# A nanobody against a Reichenbachiella cupin

Target, a cupin from Reichenbachiella (possibly one domain of the protein): MKTAINQAIWTELLESDKPVVKVIEKSENLRILGIGLKQGVILTEHQTPYVTKLVLVEGEVEYEQGETKYLLRKFDELDIPVNIKHQVTSLSNSLFVLIQELSTDK

Starting nanobody (VHH): QVQLQESGGGLVQAGGSLRLSCAASGTIDSNYVMGWYRQAPGKEREFVATIASNGKTVYADSVKGRFTISRDNAKNTVYLQMNSLKPEDTAVYYCAVYHSWDPDKGYWGQGTQVTVSS

Predicted starting complex, target first:
């Protein structure tokens, strides 16, 4: 069945000065999150215990990890390392998905 | 719970400068982003600039090179230095603070009027 979760994220981000986060899919071993960031929104420094791939669907963000910076644009993919602090800054209205394995490396 | 108090607005001639300040009461940790937004009569509120606790900034294209956002973490205060003001900058300027990870923690000030005459 067709769903519209990313469309809802996009609509909501136009009215939100904060990050918009929705679950696209969750099963026993997998979580897919949609993240919407209006221009100027900063997803402040954080880390995740989950193996995570970021896929940029629309817009432009700067990903920072320590002294490393990546400018990410539409269709770019980035692997986020487990338990490493990172920050995402929205340079234009942006939507990306996080694909996460729910088995943690601890 | 955070309360915000803006100051520094007023009337200024085109080409002039103003400095806005916004002090936050309550506890602000490193997950909070502070920012400035503005709303002109009959228009939607628009983003002006934001700043994270580590100093990362973002500016709207319309203000780049003229406005500078800064933040004093010890005082929980954000500033907006506005230079080379234009009549188009006339608006109510709002301070905002939001927590990146808790959607229930977002706060707005009451606004301060900035009027730029030609």
């Amino acid at each position: 069945m067709k769903t519209a979760i990313n469309q809802a994220i996009w609509t909501e981000l136009l009215e939100s000065d904060k990050p918009v986060v929705k679950v696209i899919e969750k099963s026993e071993n997998l979580r897919i999150l949609g993240i919407g960031l209006k221009q100027g929104v900063i997803l402040t420094e954080h880390q995740t215990p989950y193996v995570t791939k970021l896929v940029l669907v629309e817009g432009e963000v700067e990903y920072e990890q320590g002294e490393t910076k990546y400018l990410l644009r539409k269709f770019d993919e980035l692997d986020i390392p487990v338990n490493i602090k990172h920050q995402v800054t929205s340079l234009s209205n942006s939507l990306f998905v996080l694909i996460q394995e729910l088995s943690t490396d601890k | 719970q955070v309360q915000l108090q803006e100051s520094g607005g007023g009337l200024v001639q085109a080409g002039g400068s103003l400095r806005l300040s916004c002090a936050a009461s309550g506890t602000i940790d490193s997950n909070y982003v502070m920012g400035w937004y503005r709303q002109a009569p009959g228009k939607e509120r628009e983003f002006v600039a934001t700043i994270a606790s580590n100093g990362k900034t973002v500016y709207a294209d319309s203000v780049k090179g003229r406005f500078t956002i800064s933040r004093d973490n010890a005082k929980n205060t954000v500033y907006l230095q506005m230079n080379s003001l234009k009549p188009e900058d006339t608006a109510v300027y709002y301070c905002a603070v939001y927590h990146s990870w808790d959607p229930d923690k977002g706060y707005w000030g009451q606004g301060t009027q900035v009027t730029v005459s030609s």

The site centers on target residues Q39 to H46, a short strand with loop on either side. It is flanked by a loop carrying D17, K18 and P19, and by strands carrying E62, E64, K69, Q87 and T89. Numbering is sequential along each chain and follows no antibody scheme.

All structures and binding outcomes here are computed predictions, and none comes from an assay. Each design makes one change to the running best, initially the starting nanobody, and is compared with it.

## 1. T50S

T50S, in CDR2, is predicted to impair binding severely. Threonine hydrogen-bonds to the backbone of target G40 and packs against that residue; serine keeps only the bond. Glycine leaves its backbone exposed, and threonine's methyl probably helps cover it. New contacts from binder N31 to target T44 and binder V58 to target T89 do not compensate.

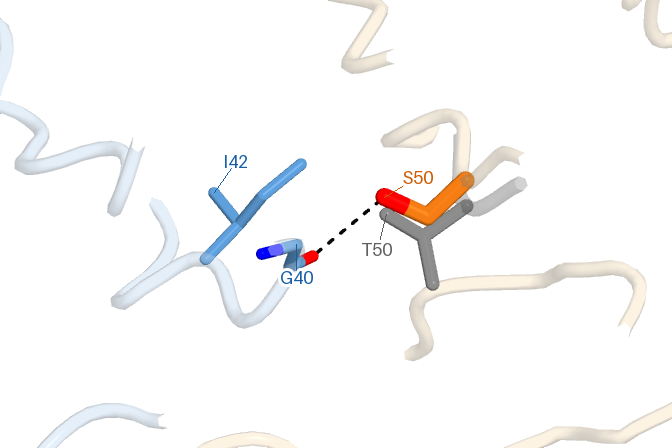
T50S near target G40 and I42, with the old side chain gray, the new one orange and target residues blue. Throughout, dashed lines are the polar contacts of just the one model drawn; the text goes by what most predictions agree on, which may be fewer bonds.

## 2. V33I

With V33I, in CDR1, predicted affinity is much lower. Valine rests against target I42, whereas the isoleucine design has no reliable pose. The change adds just one carbon, and the contacts do not reveal why it costs so much.

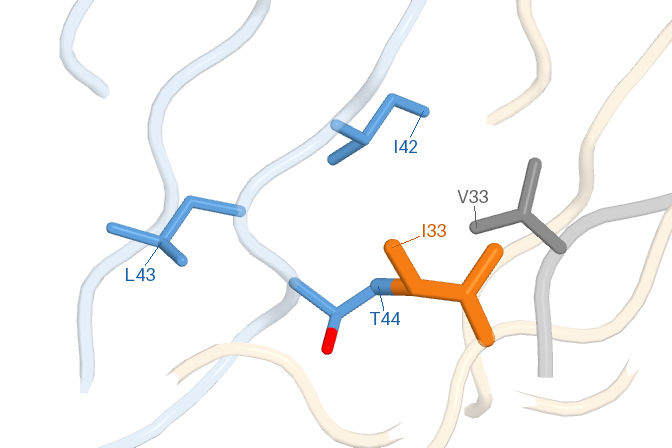
V33I beside target I42, L43 and T44.

## 3. P103T

P103T, in CDR3, leaves predicted binding about the same. Both residues hydrogen-bond to target K18 through their own backbone, which may explain why the proline ring is dispensable. Binder N31 also gains a hydrogen bond to target T44. The starting nanobody remains the running best.

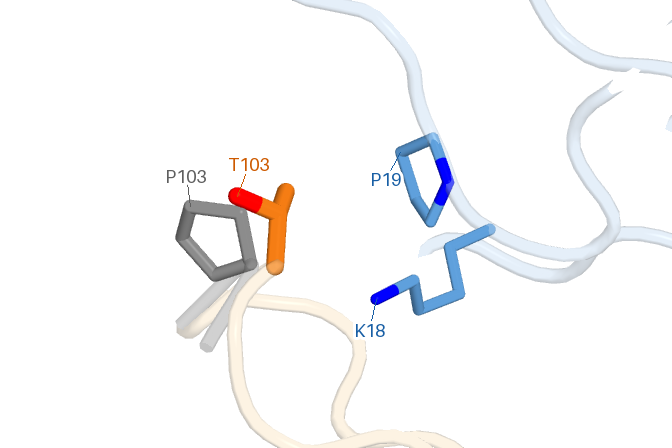
P103T with target K18 and P19.

## 4. S100R

Predicted affinity falls sharply with S100R, in CDR3. Serine lies against target L43 and T44, hydrogen-bonding to T44 and to the backbone of I42 and T44. With arginine, the complex cannot be modelled confidently. A long, charged side chain probably cannot fit where a small hydroxyl sits so close to the target's main chain.

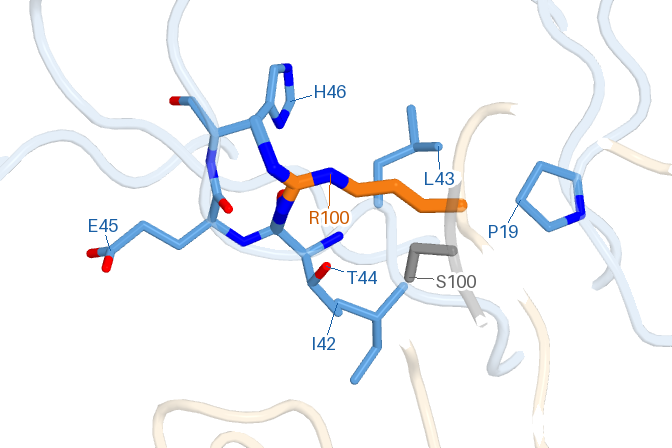
S100R near target P19 and I42 to H46.

## 5. W101T

W101T, also in CDR3, is predicted to impair binding greatly. Tryptophan covers target L43 and H46 and hydrogen-bonds to T44, while threonine makes no lasting contact. Binder S100 also loses its bond to the backbone of target I42, and binder R45 its salt bridge to target D17. The large ring seems to supply contact surface and steady its surroundings.

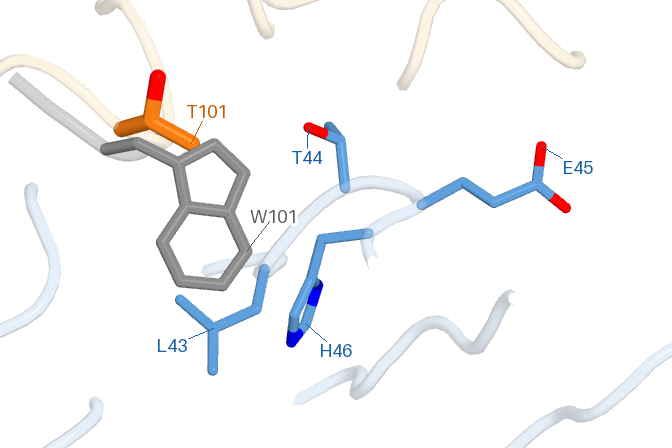
W101T alongside target L43, T44, E45 and H46.

## 6. V58T

Predicted affinity is far lower for V58T, in CDR2. Valine packs against target G40 and I42; the threonine design yields no trustworthy pose. The side chains are similar in shape, so the likely problem is a hydroxyl replacing a methyl at a nonpolar contact.

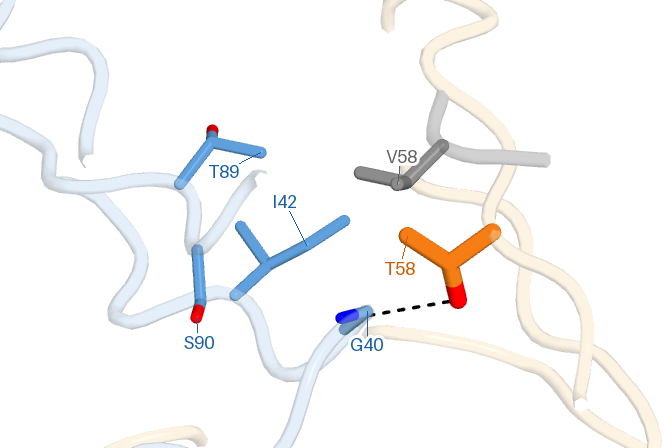
V58T with target G40, I42, T89 and S90.

## 7. G106N

G106N, in CDR3, is predicted to impair binding heavily. Glycine only grazes target K18, and with asparagine the binder's placement is uncertain. The loop may need glycine's backbone freedom or lack room for a side chain.

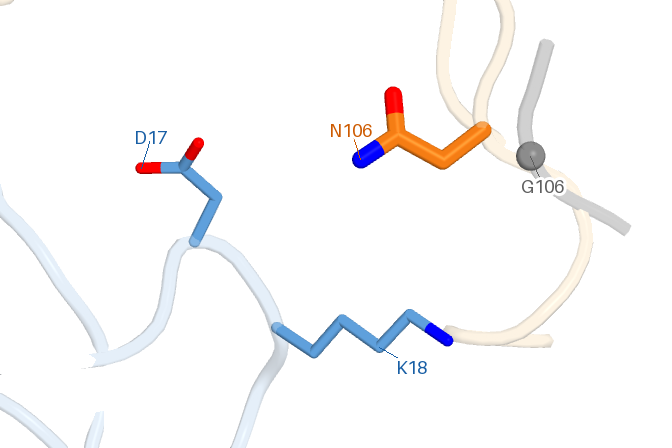
G106N near target D17 and K18.

## 8. N31H

N31H, in CDR1, is predicted to improve binding. Asparagine only brushes target T44 and E45, whereas histidine hydrogen-bonds to T44. The gain comes despite losing the salt bridge between binder R45 and target D17.

The imidazole ring may suit this polar loop better. Asparagine made a bond to T44 in designs 1 and 3 without a net benefit, so the bond alone may not explain the result. N31H is carried forward in the new running best.

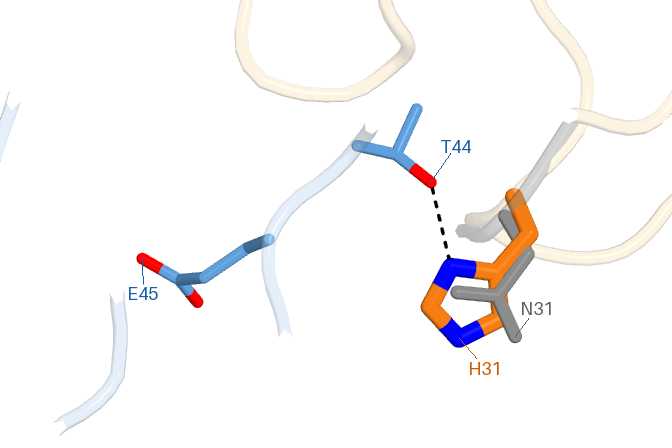
N31H beside target T44 and E45.

## 9. Y98V

Predicted affinity is essentially unchanged by Y98V, in CDR3. Tyrosine packs against target K18, P19 and V41 and hydrogen-bonds to the backbone of I42; valine keeps only the K18 contact. Binder V58 also leaves target I42, and binder S100 loses its bond to the backbone of target T44. Tyrosine's extra contacts apparently bring little net benefit, but the change is not kept.

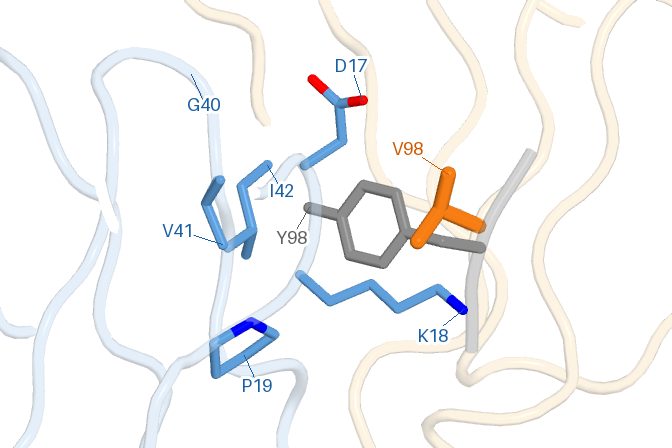
Y98V with target D17 to P19 and G40 to I42.

## 10. T50I

T50I is predicted to impair binding severely. Isoleucine lacks the hydroxyl that threonine offers to the backbone of target G40, adds bulk, and gives no dependable pose. Taken with T50S, this suggests that the position needs both a hydrogen bond and a close fit.

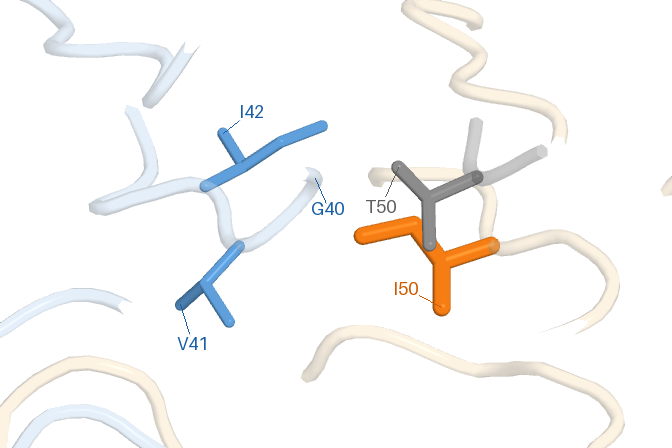
T50I near target G40, V41 and I42.

## 11. K56Y

K56Y, in CDR2, gives much lower predicted affinity. Lysine forms salt bridges with target E62 and E64 and packs against E64 and T89, although the like-charged K69 is nearby. The tyrosine design is not placed with confidence. A neutral, rigid ring is probably a poor substitute for a flexible positive charge at this acidic patch.

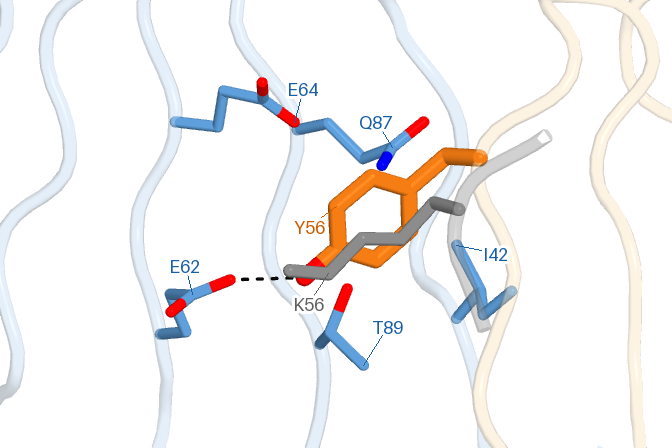
K56Y with target I42, E62, E64, Q87 and T89.

## 12. V58T

V58T, now combined with H31, again lowers predicted affinity greatly. This time threonine has a defined pose, keeping valine's packing against target G40 and I42 and adding a hydrogen bond to the G40 backbone. That bond may not repay the cost of taking a hydroxyl out of water.

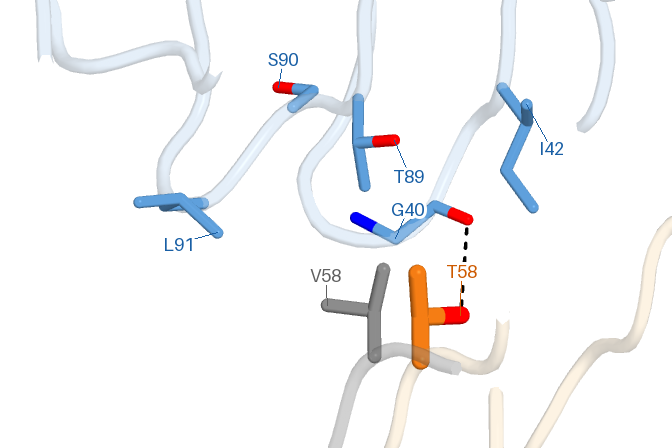
V58T near target G40, I42 and T89 to L91.

## 13. N54H

A large drop in predicted affinity follows N54H, in CDR2. Asparagine hydrogen-bonds to target Q87, which histidine hardly reaches. The two amides appear to pair in a geometry that the ring cannot reproduce, so the substitution that helps at position 31 does not transfer here.

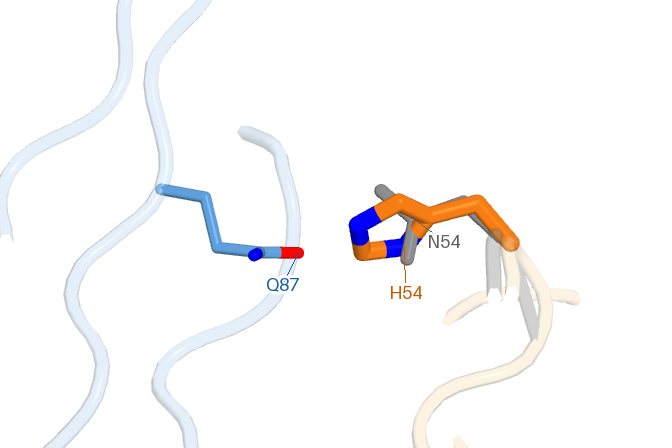
N54H beside target Q87.

## 14. Y59F

Y59F, in CDR2, makes little difference to predicted binding. Tyrosine and phenylalanine both only skim target Q39, so the hydroxyl seems to have no role at the interface. The running best keeps Y59.

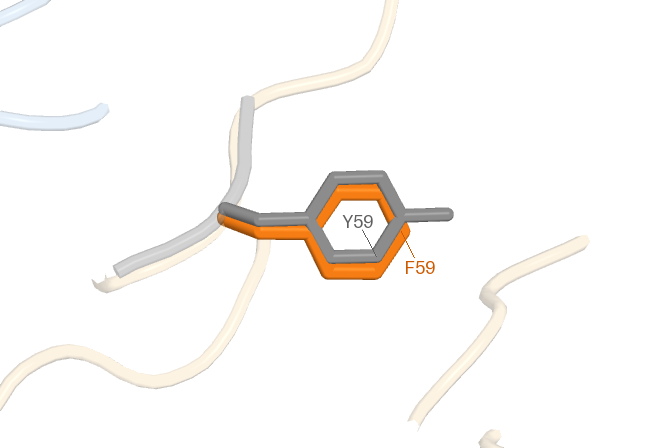
Y59F, with no target residue close enough to draw.

## 15. V33W

Predicted affinity holds about level with V33W. Tryptophan keeps valine's contact with target I42 and extends to V41. Binder H31 gains a backbone hydrogen bond to target T44, and binder N54 a bond to target E64.

Binder K56 now packs against target E62 and moves away from K69, but loses its salt bridge to E64, while binder V58 leaves target I42. These gains and losses may cancel, and the change is not kept.

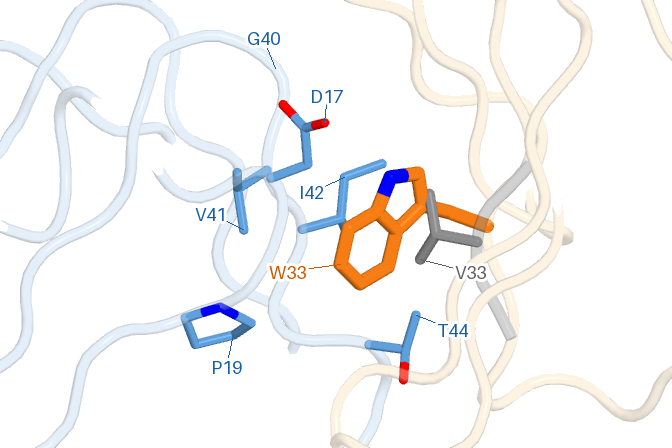
V33W with target D17, P19, G40 to I42 and T44.

## 16. Y59G

Y59G has no appreciable effect on predicted binding. Removing the whole side chain costs only a faint touch on target Q39. Like Y59F, this points to a peripheral position, and the running best stands.

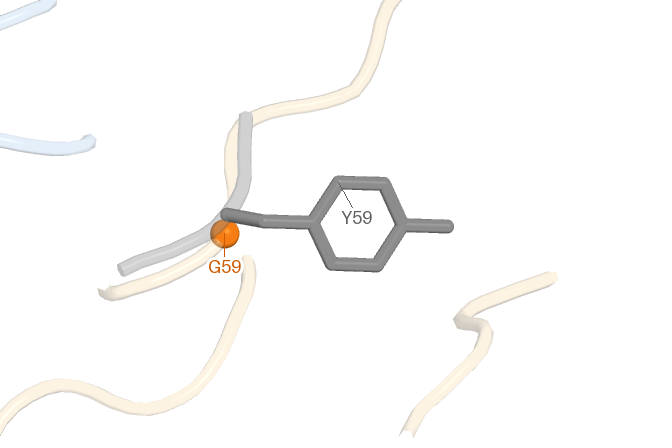
Y59G, with no target residue near enough to show.

## 17. V33L

With V33L, predicted affinity is far lower. Leucine still meets target I42, and binder K56 now does too. However, binder A52 loses I42, and binder Y98 loses target P19 and V41. Since tryptophan is tolerated and isoleucine is not, size alone cannot be the cause; how each shape fits among its neighbors probably matters more.

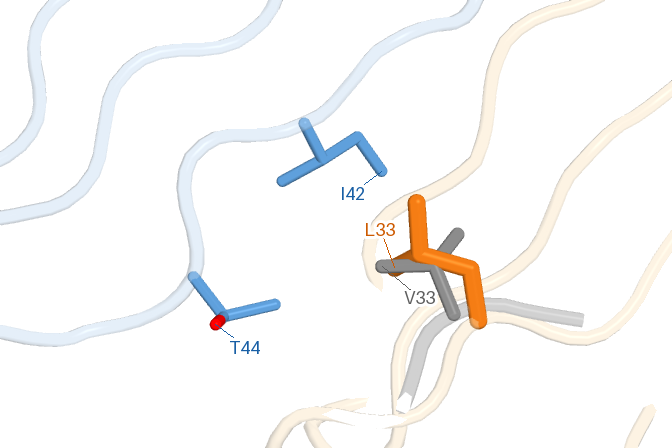
V33L near target I42 and T44.

## 18. G106D

G106D is predicted to impair binding greatly. Glycine has no steady contact in the running best, while aspartate packs against target K18 and forms a salt bridge with it. These favorable-looking contacts do not explain the loss. As with G106N, the cost may lie in the shape of the loop.

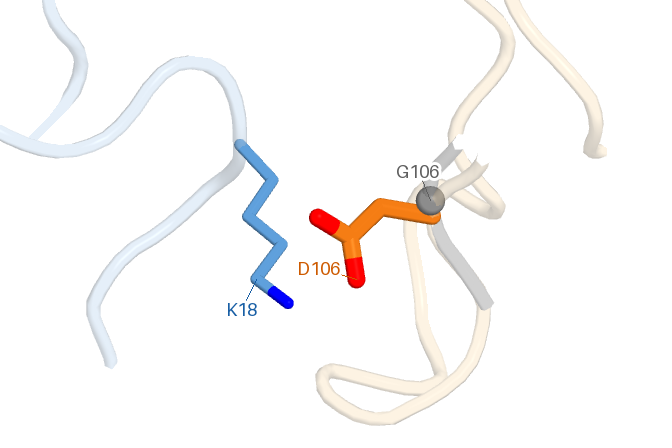
G106D beside target K18.

## 19. Y98F

Predicted affinity is higher with Y98F. Phenylalanine keeps tyrosine's contact with target K18 and adds D17, giving up P19, V41 and the hydrogen bond to the I42 backbone. Binder V58 also loses target I42.

Y98V already suggested that the hydroxyl is dispensable. Without it, the ring may settle better against the D17–K18 loop, covering surface that valine cannot reach. Y98F joins N31H in the running best.

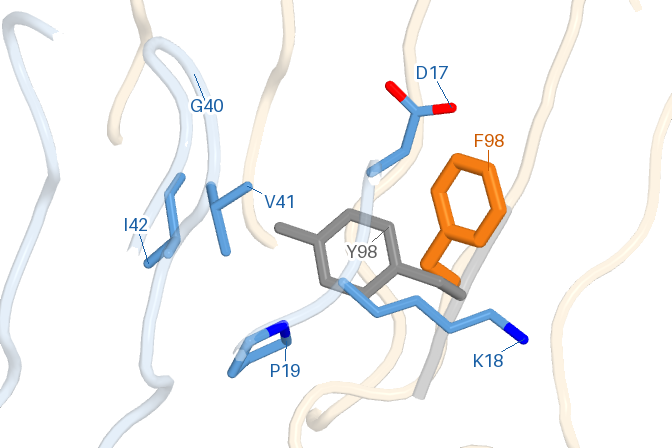
Y98F with target D17 to P19 and G40 to I42.

## The final design

The best design overall carries N31H and Y98F: QVQLQESGGGLVQAGGSLRLSCAASGTIDSHYVMGWYRQAPGKEREFVATIASNGKTVYADSVKGRFTISRDNAKNTVYLQMNSLKPEDTAVYYCAVFHSWDPDKGYWGQGTQVTVSS

Its predicted affinity is far higher than the starting nanobody's, and its interface is modelled with confidence.

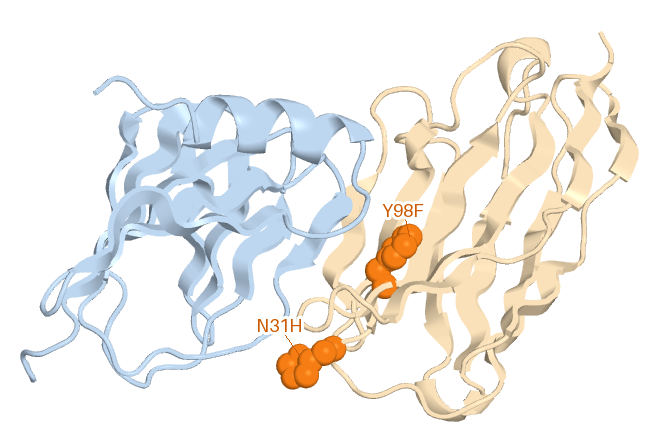
The final complex, with the target pale blue, the binder pale orange and the changed side chains as orange spheres.

## What this target wants from a binder

Along the target's G40–I42 strand, the predictions favor a close fit from binder T50, with both its hydroxyl and its methyl, and from nonpolar V58. Valine suits binder position 33, where tryptophan is tolerated but leucine and isoleucine are not.

At target I42 to H46, they favor a small hydrogen-bonding residue at binder position 100, a large aromatic at 101 and histidine at 31. Target E62 and E64 are best met by a positive charge at binder 56, and target Q87 by an amide at binder 54.

Against target D17 and K18, phenylalanine is preferred at binder 98. Binder framework residues Y37 and W108 also pack against target D17, and F47 against target Q39 and G40, though their importance is untested. Binder positions 59 and 103 accept the substitutions tried.

The predictions argue against bulk at binder 50 or 100, a hydroxyl at 58, and replacing G106. They also caution against adding a hydrogen bond or salt bridge for its own sake, since V58T and G106D each gain one while predicted affinity falls sharply.